# A nanobody interface on a BrnT family toxin

A glutamate on one strand of the target, a bacterial BrnT family toxin, sat among the hydroxyl groups of the starting nanobody's CDR2. CDR1 covered a nearby hydrophobic patch, while CDR3 paired with the toxin's N-terminal backbone.

Target sequence: MAASFDWNPDKNRQLAEERGVTFERVVSSIERGGIVDVLEHPDQERCPGQMIYVVDIGQYLHLVPFVTTPDGTRFLKTIIPSRKAMRDYRRRP

Starting nanobody: EVQLVESGGGLVQAGESLRLSCAASGSLSRFIAIGWYRQPPGKQREGVAAITPSGTPLYAESVKGRFAISKANAKNTVYLQMNSLRPEDTAVYYCKVQIALLDYWGQGTQVTVSS

A model of the two together, with the target as the first chain:
């Protein structure tokens, strides 16, 4: 029932070097209940079946696009900090 | 919690059609995908077809043009229309719903296609 995750190791290293964030940290946040939302990629014609986790990492929201492989694994593609998500989900009343 | 019940499997001859149904109990709000997987005899489970929340269908190459997935929102039911069946389509077919981090699976329905 619990999801498995995978990713491109080269992309993971690039994210660590350039943005100080890794897919392991995404998974750790997810496992601690850090998912705020799950969205469908807005361009399903170009990216059919691609979905996006909205994840809290270090009190900032990130978009984590993923696809599901045939065995059910969520293959994580990248990690994008999102000011729009902060506005949409962390807005004060 | 979501529970899934498949139906519609059976024994058919090559070239015939079957329609599988997957009835969901519980809420399907915010699902990522609903679809069908199959496990052929002696092989690993493989994806067959899925439908996204926007209604985008996704198909394995081996079934494109022969199978059609659809969802009846009012009934919380997903259908797989399987046309032009071949013996290699023989498998246990499973319905799966993905919600956030949880996958919900049905118990499976046997489809057997004889030559």
């Amino acid at each position: 029932m619990a999801a498995s995750f995978d990713w491109n190791p080269d992309k993971n290293r690039q994210l660590a070097e350039e943005r100080g964030v890794t897919f392991e940290r995404v998974v750790s946040s997810i496992e601690r209940g850090g998912i705020v939302d799950v969205l469908e990629h807005p361009d399903q014609e170009r990216c059919p079946g691609q979905m996006i986790y909205v994840v809290d990492i270090g009190q900032y929201l990130h978009l984590v696009p993923f696809v599901t492989t045939p065995d059910g694994t969520r293959f994580l593609k990248t990690i994008i900090p999102s000011r729009k998500a902060m506005r949409d989900y962390r807005r004060r009343p | 919690e979501v529970q899934l019940v498949e139906s519609g499997g059976g024994l058919v001859q090559a070239g015939e059609s079957l329609r599988l149904s997957c009835a969901a109990s519980g809420s399907l709000s915010r699902f990522i995908a609903i679809g069908w997987y199959r496990q052929p005899p002696g092989k690993q489970r493989e994806g067959v077809a899925a439908i996204t929340p926007s209604g985008t269908p996704l198909y394995a190459e081996s079934v494109k043009g022969r199978f059609a997935i659809s969802k009846a929102n009012a009934k919380n039911t997903v259908y797989l229309q399987m046309n032009s069946l071949r013996p290699e389509d023989t498998a246990v077919y499973y319905c799966k719903v993905q919600i956030a981090l949880l996958d919900y699976w049905g118990q499976g329905t046997q489809v057997t296609v004889s030559s």

All structures and outcomes here came from computational prediction, and none was measured. Numbering is sequential along each chain and follows no antibody scheme. Each variant was made from the parent sequence, meaning the best nanobody up to that point.

## CDR3 and the hydrophobic patch

The first edit was Leu101 to Asn in CDR3. The leucine had lain against target Phe5, Ile30, Ile35 and Tyr53, with its backbone hydrogen-bonded to that of target Ala3. The modelled interface improved, and Asn101 entered the parent sequence. Asparagine kept the backbone bond and the Ile30 contact, while binder Gln98 and Leu102 both engaged target Arg74. The benefit may have come from the loop settling differently, since position 101 itself lost packing.

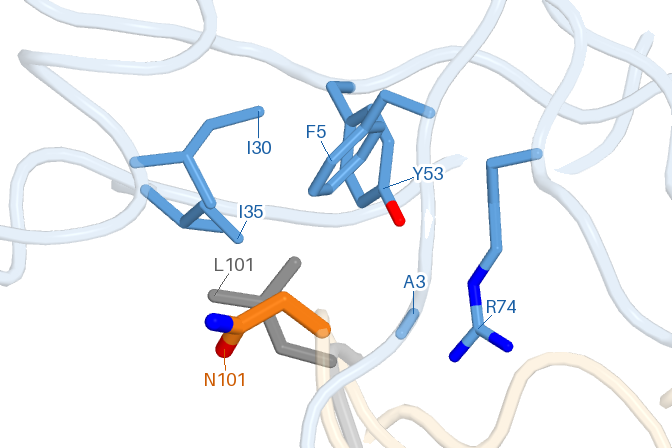
Leu101 to Asn near target Ala3, Phe5, Ile30 and Arg74, with the old side chain gray, the new one orange and target residues blue. In every panel, a dashed line is a polar contact in that particular model; some don't hold up in repeat predictions, and the text doesn't count them.

Ile32 to Tyr was combined with Asp103 to Met. In CDR1, Ile32 had covered target Val38, Met51, Tyr53 and Phe66; in CDR3, Asp103 had formed a salt bridge with target Arg74 and a backbone bond with target Met1. Predicted binding was far weaker, and the nanobody could not be placed reliably. Crowding by the ring or loss of the charge pair could have been responsible.

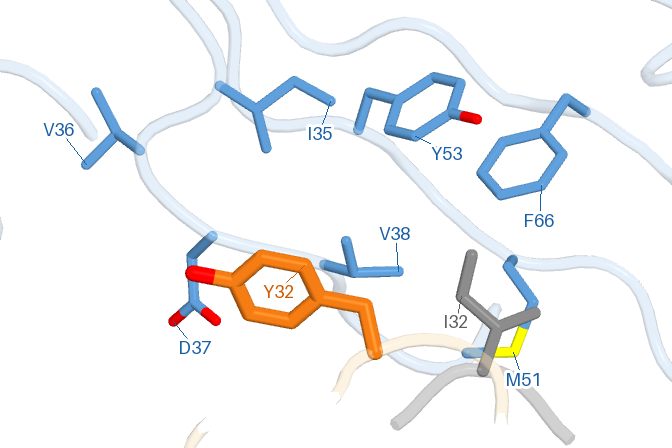
Ile32 to Tyr among target Val38, Met51, Tyr53 and Phe66.

## CDR2 beside target Met51

One variant paired Pro53 to Lys with Thr56 to Leu. The proline had rested on target Met51, and the threonine had only grazed target Glu40, Gln44 and Pro48. Predicted affinity was lower. Lys53 reached target Asp37 for a salt bridge and bonded to the Val38 backbone, and Leu56 met target Gln44, but these gains apparently did not repay what the original residues had supplied.

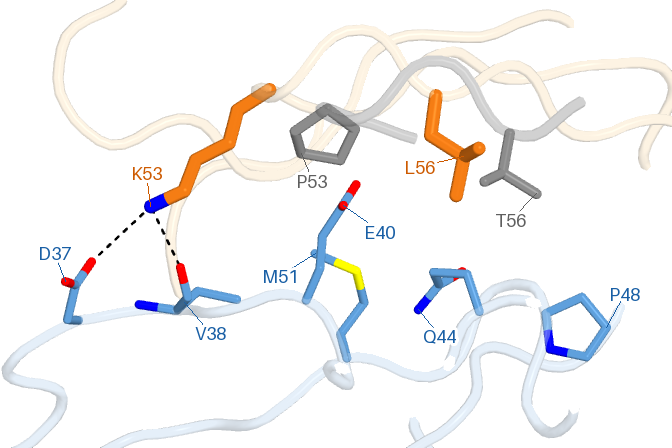
Pro53 to Lys and Thr56 to Leu, with target Asp37, Val38, Gln44 and Met51.

Pro53 to Leu, made alone, replaced the ring on target Met51 with a larger hydrophobic group. The modelled interface deteriorated sharply, leaving no dependable binding arrangement. Hydrophobicity alone seemed insufficient at this position.

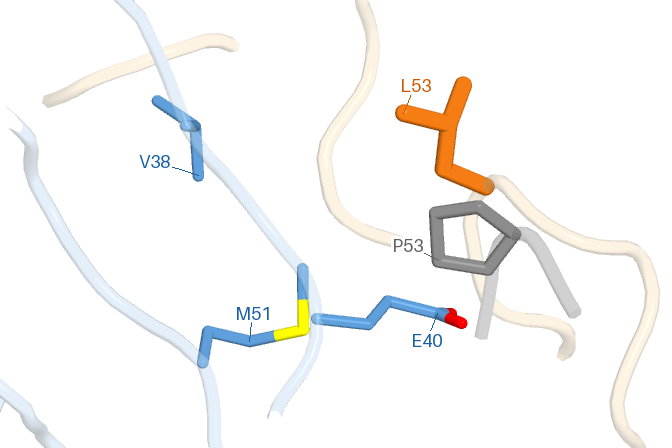
Pro53 to Leu beside target Val38, Glu40 and Met51.

## The charged residues of the site

Arg30 to Glu in CDR1 came with Leu102 to Ser in CDR3. The arginine had been salt-bridged to target Asp37, while the leucine had touched target Ala2 and made a backbone hydrogen bond to target Arg74. Predicted binding was reduced. Glu30 found no lasting partner, and Ser102 kept only the backbone bond. Placing an acid near Asp37 and uncovering Ala2 were both plausible costs.

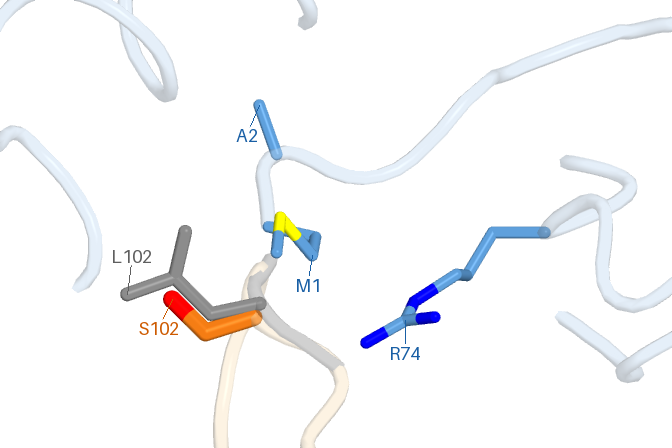
Leu102 to Ser next to target Met1, Ala2 and Arg74.

Another variant carried Arg30 to Pro and Thr52 to Ser, altering the partner of target Asp37 and a CDR2 residue hydrogen-bonded to target Glu40. It was far inferior by the score. Ser52 preserved the bond, but Pro30 leaned on target Val38 with no salt bridge, and binder Leu58 left target Gly49. Proline may have distorted CDR1, although the two edits were not separated.

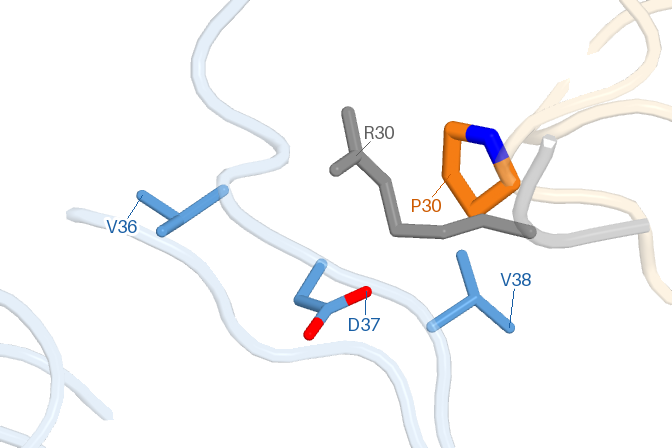
Arg30 to Pro alongside target Val36, Asp37 and Val38.

## The CDR2 turn around target Glu40

Pro53 to Gly removed the side chain that had lain on target Met51. Predicted affinity was lower than for the parent sequence. The glycine backbone bonded to target Glu40, but binder Ile32 lost contact with target Phe66. A looser turn may have held the neighbouring surface less precisely.

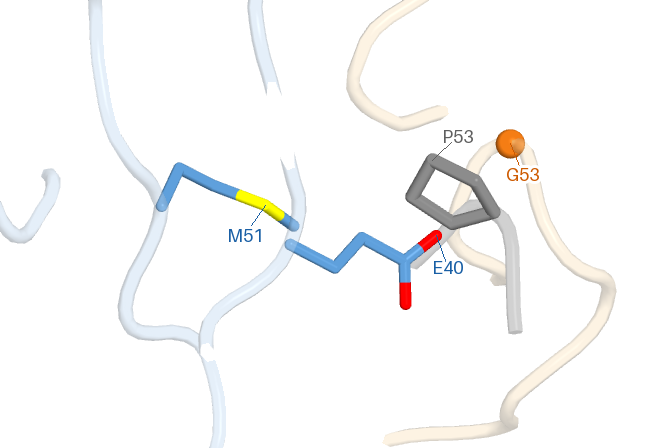
Pro53 to Gly with target Glu40 and Met51.

Pro53 to Ser put a small polar group in place of the same Met51 contact. Predicted binding was greatly reduced, and no trustworthy complex emerged. Together with the other replacements, this suggested that proline's restraint of the backbone mattered.

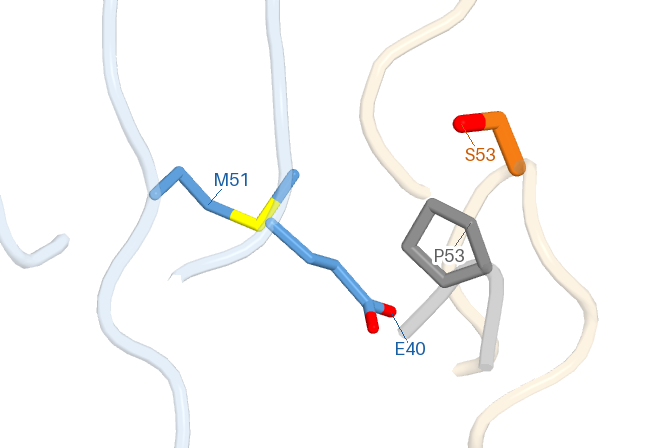
Pro53 to Ser near target Glu40 and Met51.

Thr56 to Asp changed a residue at the fringe of target Glu40, Gln44 and Pro48. The variant was much inferior by the score, and its position on the toxin was uncertain. Repulsion from Glu40 was a possible cause, since charges can act without close contact.

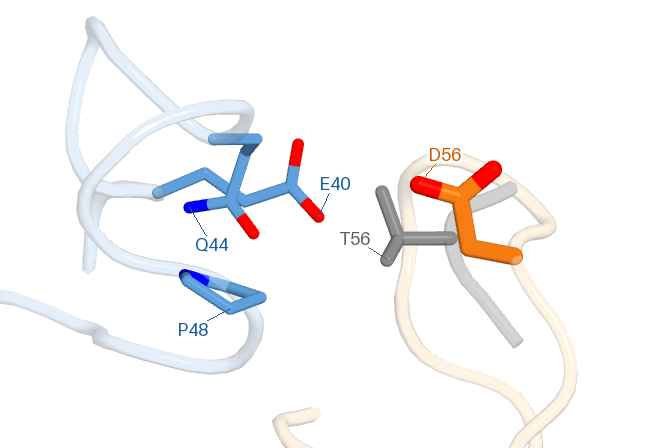
Thr56 to Asp facing target Glu40, Gln44 and Pro48.

## CDR2 and CDR3 together

Leu58 to Phe and Asn101 to Phe added a ring to each loop. Leu58 had sat against target Pro48 and Gly49, and Asn101 had contacted target Ala3 and Ile30. The modelled interface deteriorated severely. With no reliable structure to inspect, excess bulk at either position remained only a guess.

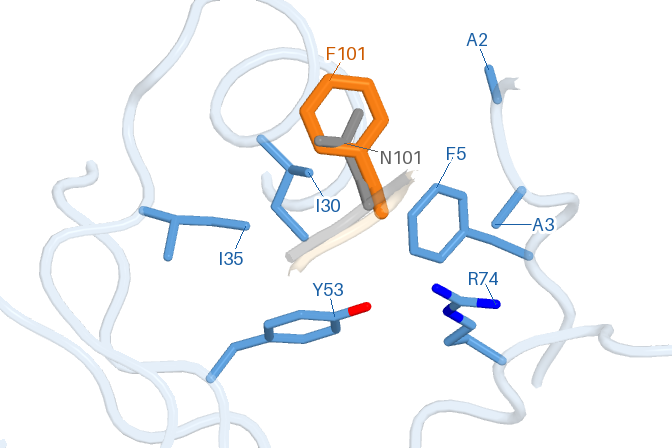
Asn101 to Phe among target Ala3, Phe5, Ile30, Ile35 and Tyr53.

Thr56 to Arg was made with Asp103 to Asn. The threonine had lain loosely near target Glu40, whereas the aspartate had held target Arg74 and the Met1 backbone. Predicted affinity was far lower, and the complex was poorly defined. Asparagine has roughly aspartate's shape without its charge, so the lost salt bridge was a suspect, but so was the long arginine at 56.

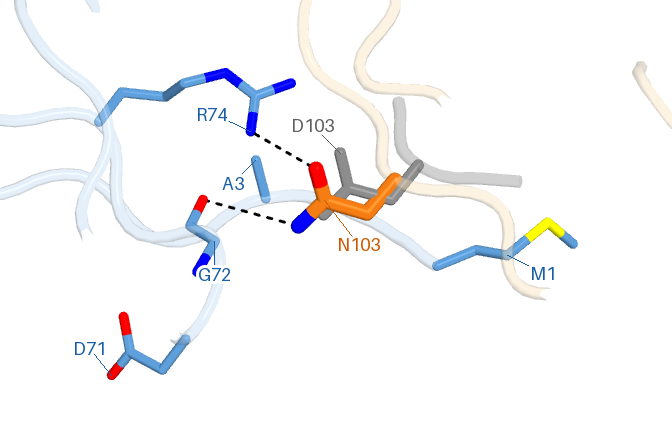
Asp103 to Asn near target Met1, Ala3 and Arg74.

Thr52 to Ile accompanied Leu102 to Trp. Thr52 had hydrogen-bonded to target Glu40, and Leu102 had contacted target Ala2 and Arg74. Predicted binding was stronger, so both edits were carried forward. Ile52 nestled against target Glu40, Gln44 and Met51, and Trp102 spread over target Met1 and Ala2 while keeping the backbone bond to Arg74. The added packing from one or both edits probably outweighed the loss of the Thr52 bond and of binder Arg30's salt bridge.

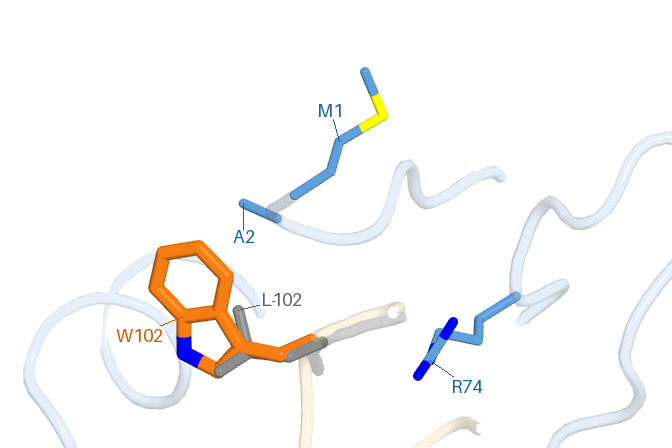
Leu102 to Trp beside target Met1, Ala2 and Arg74.

On this parent sequence, Pro53 to Ser was paired with Trp102 to Leu. The proline had now been resting on target Glu40, and the tryptophan on target Met1 and Ala2. Predicted binding was weaker. Ser53 hydrogen-bonded to Glu40, but Leu102 fell short of Met1, and binder Gln98 parted from target Arg74. A more flexible turn or reduced cover of the N-terminus would each have fitted the result.

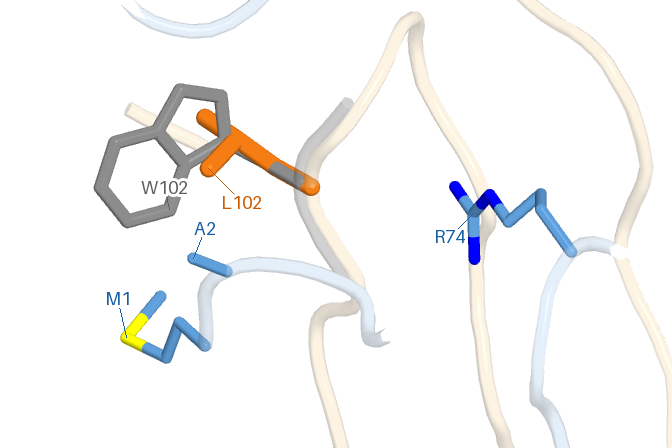
Trp102 to Leu with target Met1, Ala2 and Arg74.

## CDR1 and the target's strands

Arg30 to Lys came with Ile52 to Thr. The arginine had been left without a stable partner, while the isoleucine had touched target Glu40, Gln44 and Met51. This variant was superior by the score and became the parent sequence. Lys30 restored the salt bridge to target Asp37, Thr52 regained its bond to Glu40, and binder Thr56 settled on Gln44. Recovering these polar contacts while retaining Trp102 likely helped, though neither edit could be credited alone.

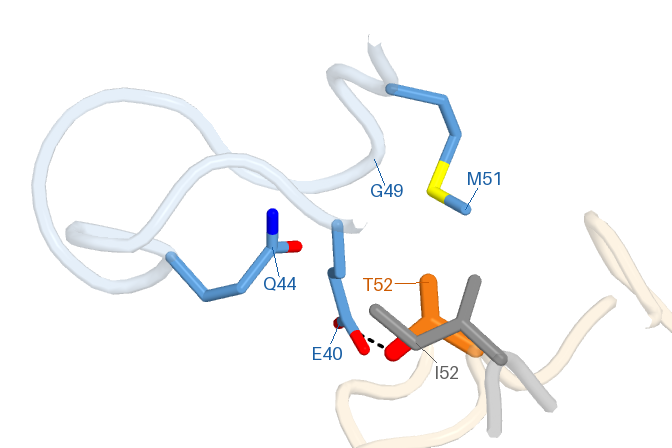
Ile52 to Thr among target Glu40, Gln44, Gly49 and Met51.

Phe31 to Leu trimmed a CDR1 residue that had merely brushed target Met51. Predicted affinity was higher, and the edit was kept. Leu31 also stayed at the margin, but binder Lys30 exchanged its salt bridge for a hydrogen bond to the target Ile35 backbone and packing against Ile35 and Val38. The effect was probably indirect, through the loop's shape, as Leu31's own contacts did not explain it.

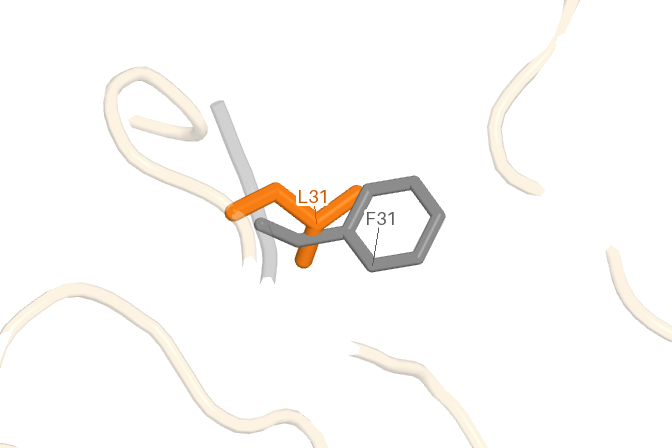
Phe31 to Leu, with no target residue near enough to be drawn.

Ile32 to Leu moved the branch point of the side chain lying on target Met51 and Phe66. The modelled interface deteriorated. Leucine kept both contacts and added target Val38, yet binder Tyr37 lost its bond to the target Pro70 backbone, CDR2 lost some packing, and binder Lys96 approached the similarly charged target Arg74. A small change of shape seemed to have shifted the wider interface.

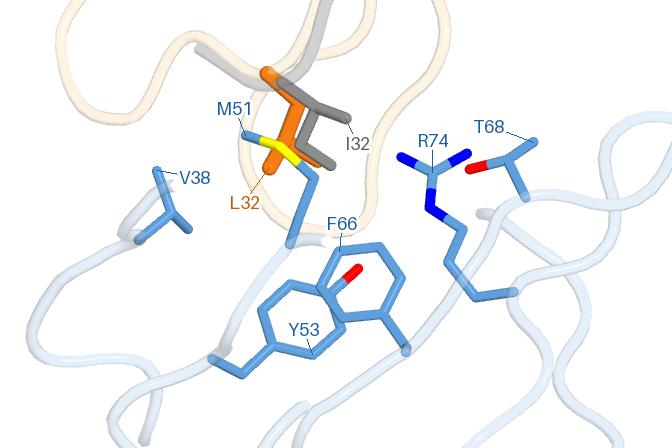
Ile32 to Leu near target Val38, Met51, Phe66 and Arg74.

Ile32 to Trp placed a much larger group at the same Met51 and Phe66 patch. Predicted binding was far weaker. The tryptophan lay on target Val38 instead, binder Lys30 lost its hold on target Ile35 and Asp37, and binder Lys96 again neared target Arg74. The ring was probably too large for the space that isoleucine had filled.

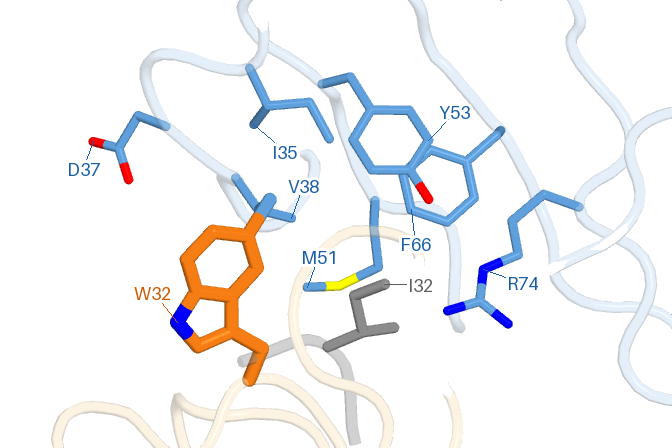
Ile32 to Trp with target Ile35, Asp37, Val38, Met51 and Phe66.

## The whole interface

The best design was the parent sequence established by Phe31 to Leu, which also carried Arg30 to Lys, Leu101 to Asn and Leu102 to Trp. Its interface was modelled with confidence, and its predicted binding was far stronger than that of the starting nanobody.

Final nanobody: EVQLVESGGGLVQAGESLRLSCAASGSLSKLIAIGWYRQPPGKQREGVAAITPSGTPLYAESVKGRFAISKANAKNTVYLQMNSLRPEDTAVYYCKVQIANWDYWGQGTQVTVSS

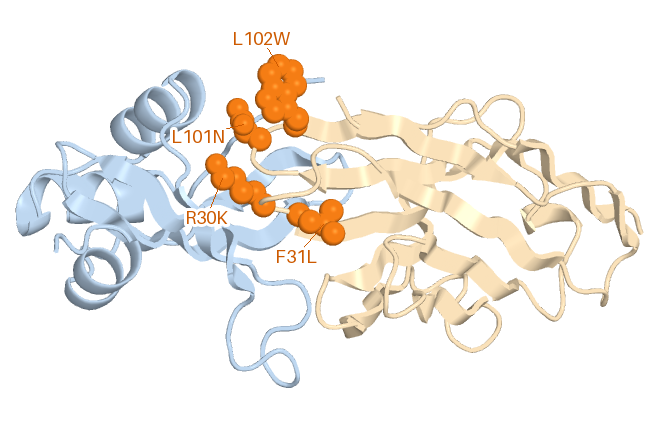
The final complex, with the target pale blue, the binder pale orange and side chains that differ from the start shown as orange spheres.

In CDR1, the predictions favored isoleucine at 32 on target Met51 and Phe66, leucine over phenylalanine at 31, and a lysine at 30 reaching along target Ile35, Asp37 and Val38. In CDR2, the favored design offered the hydroxyls of Thr52 and Ser54 to target Glu40, with a rigid Pro53 between them and Thr56 and Leu58 against the target loop around Pro48. In CDR3, it had a compact Asn101 paired with the target Ala3 backbone, a broad Trp102 over target Met1 and Ala2, and an acidic Asp103 opposite target Arg74. Support for positions 30, 52, 58, 102 and 103 came only from paired edits, and Ser54 was never varied.

The predictions most clearly disfavored replacing binder Pro53, reshaping or enlarging Ile32, and putting an acid at 56. Variants that removed the charge at 103, put glutamate or proline at 30, or placed rings at both 58 and 101 also fared poorly. New contacts at an edited residue were no guarantee of stronger predicted binding, especially when contacts elsewhere were lost.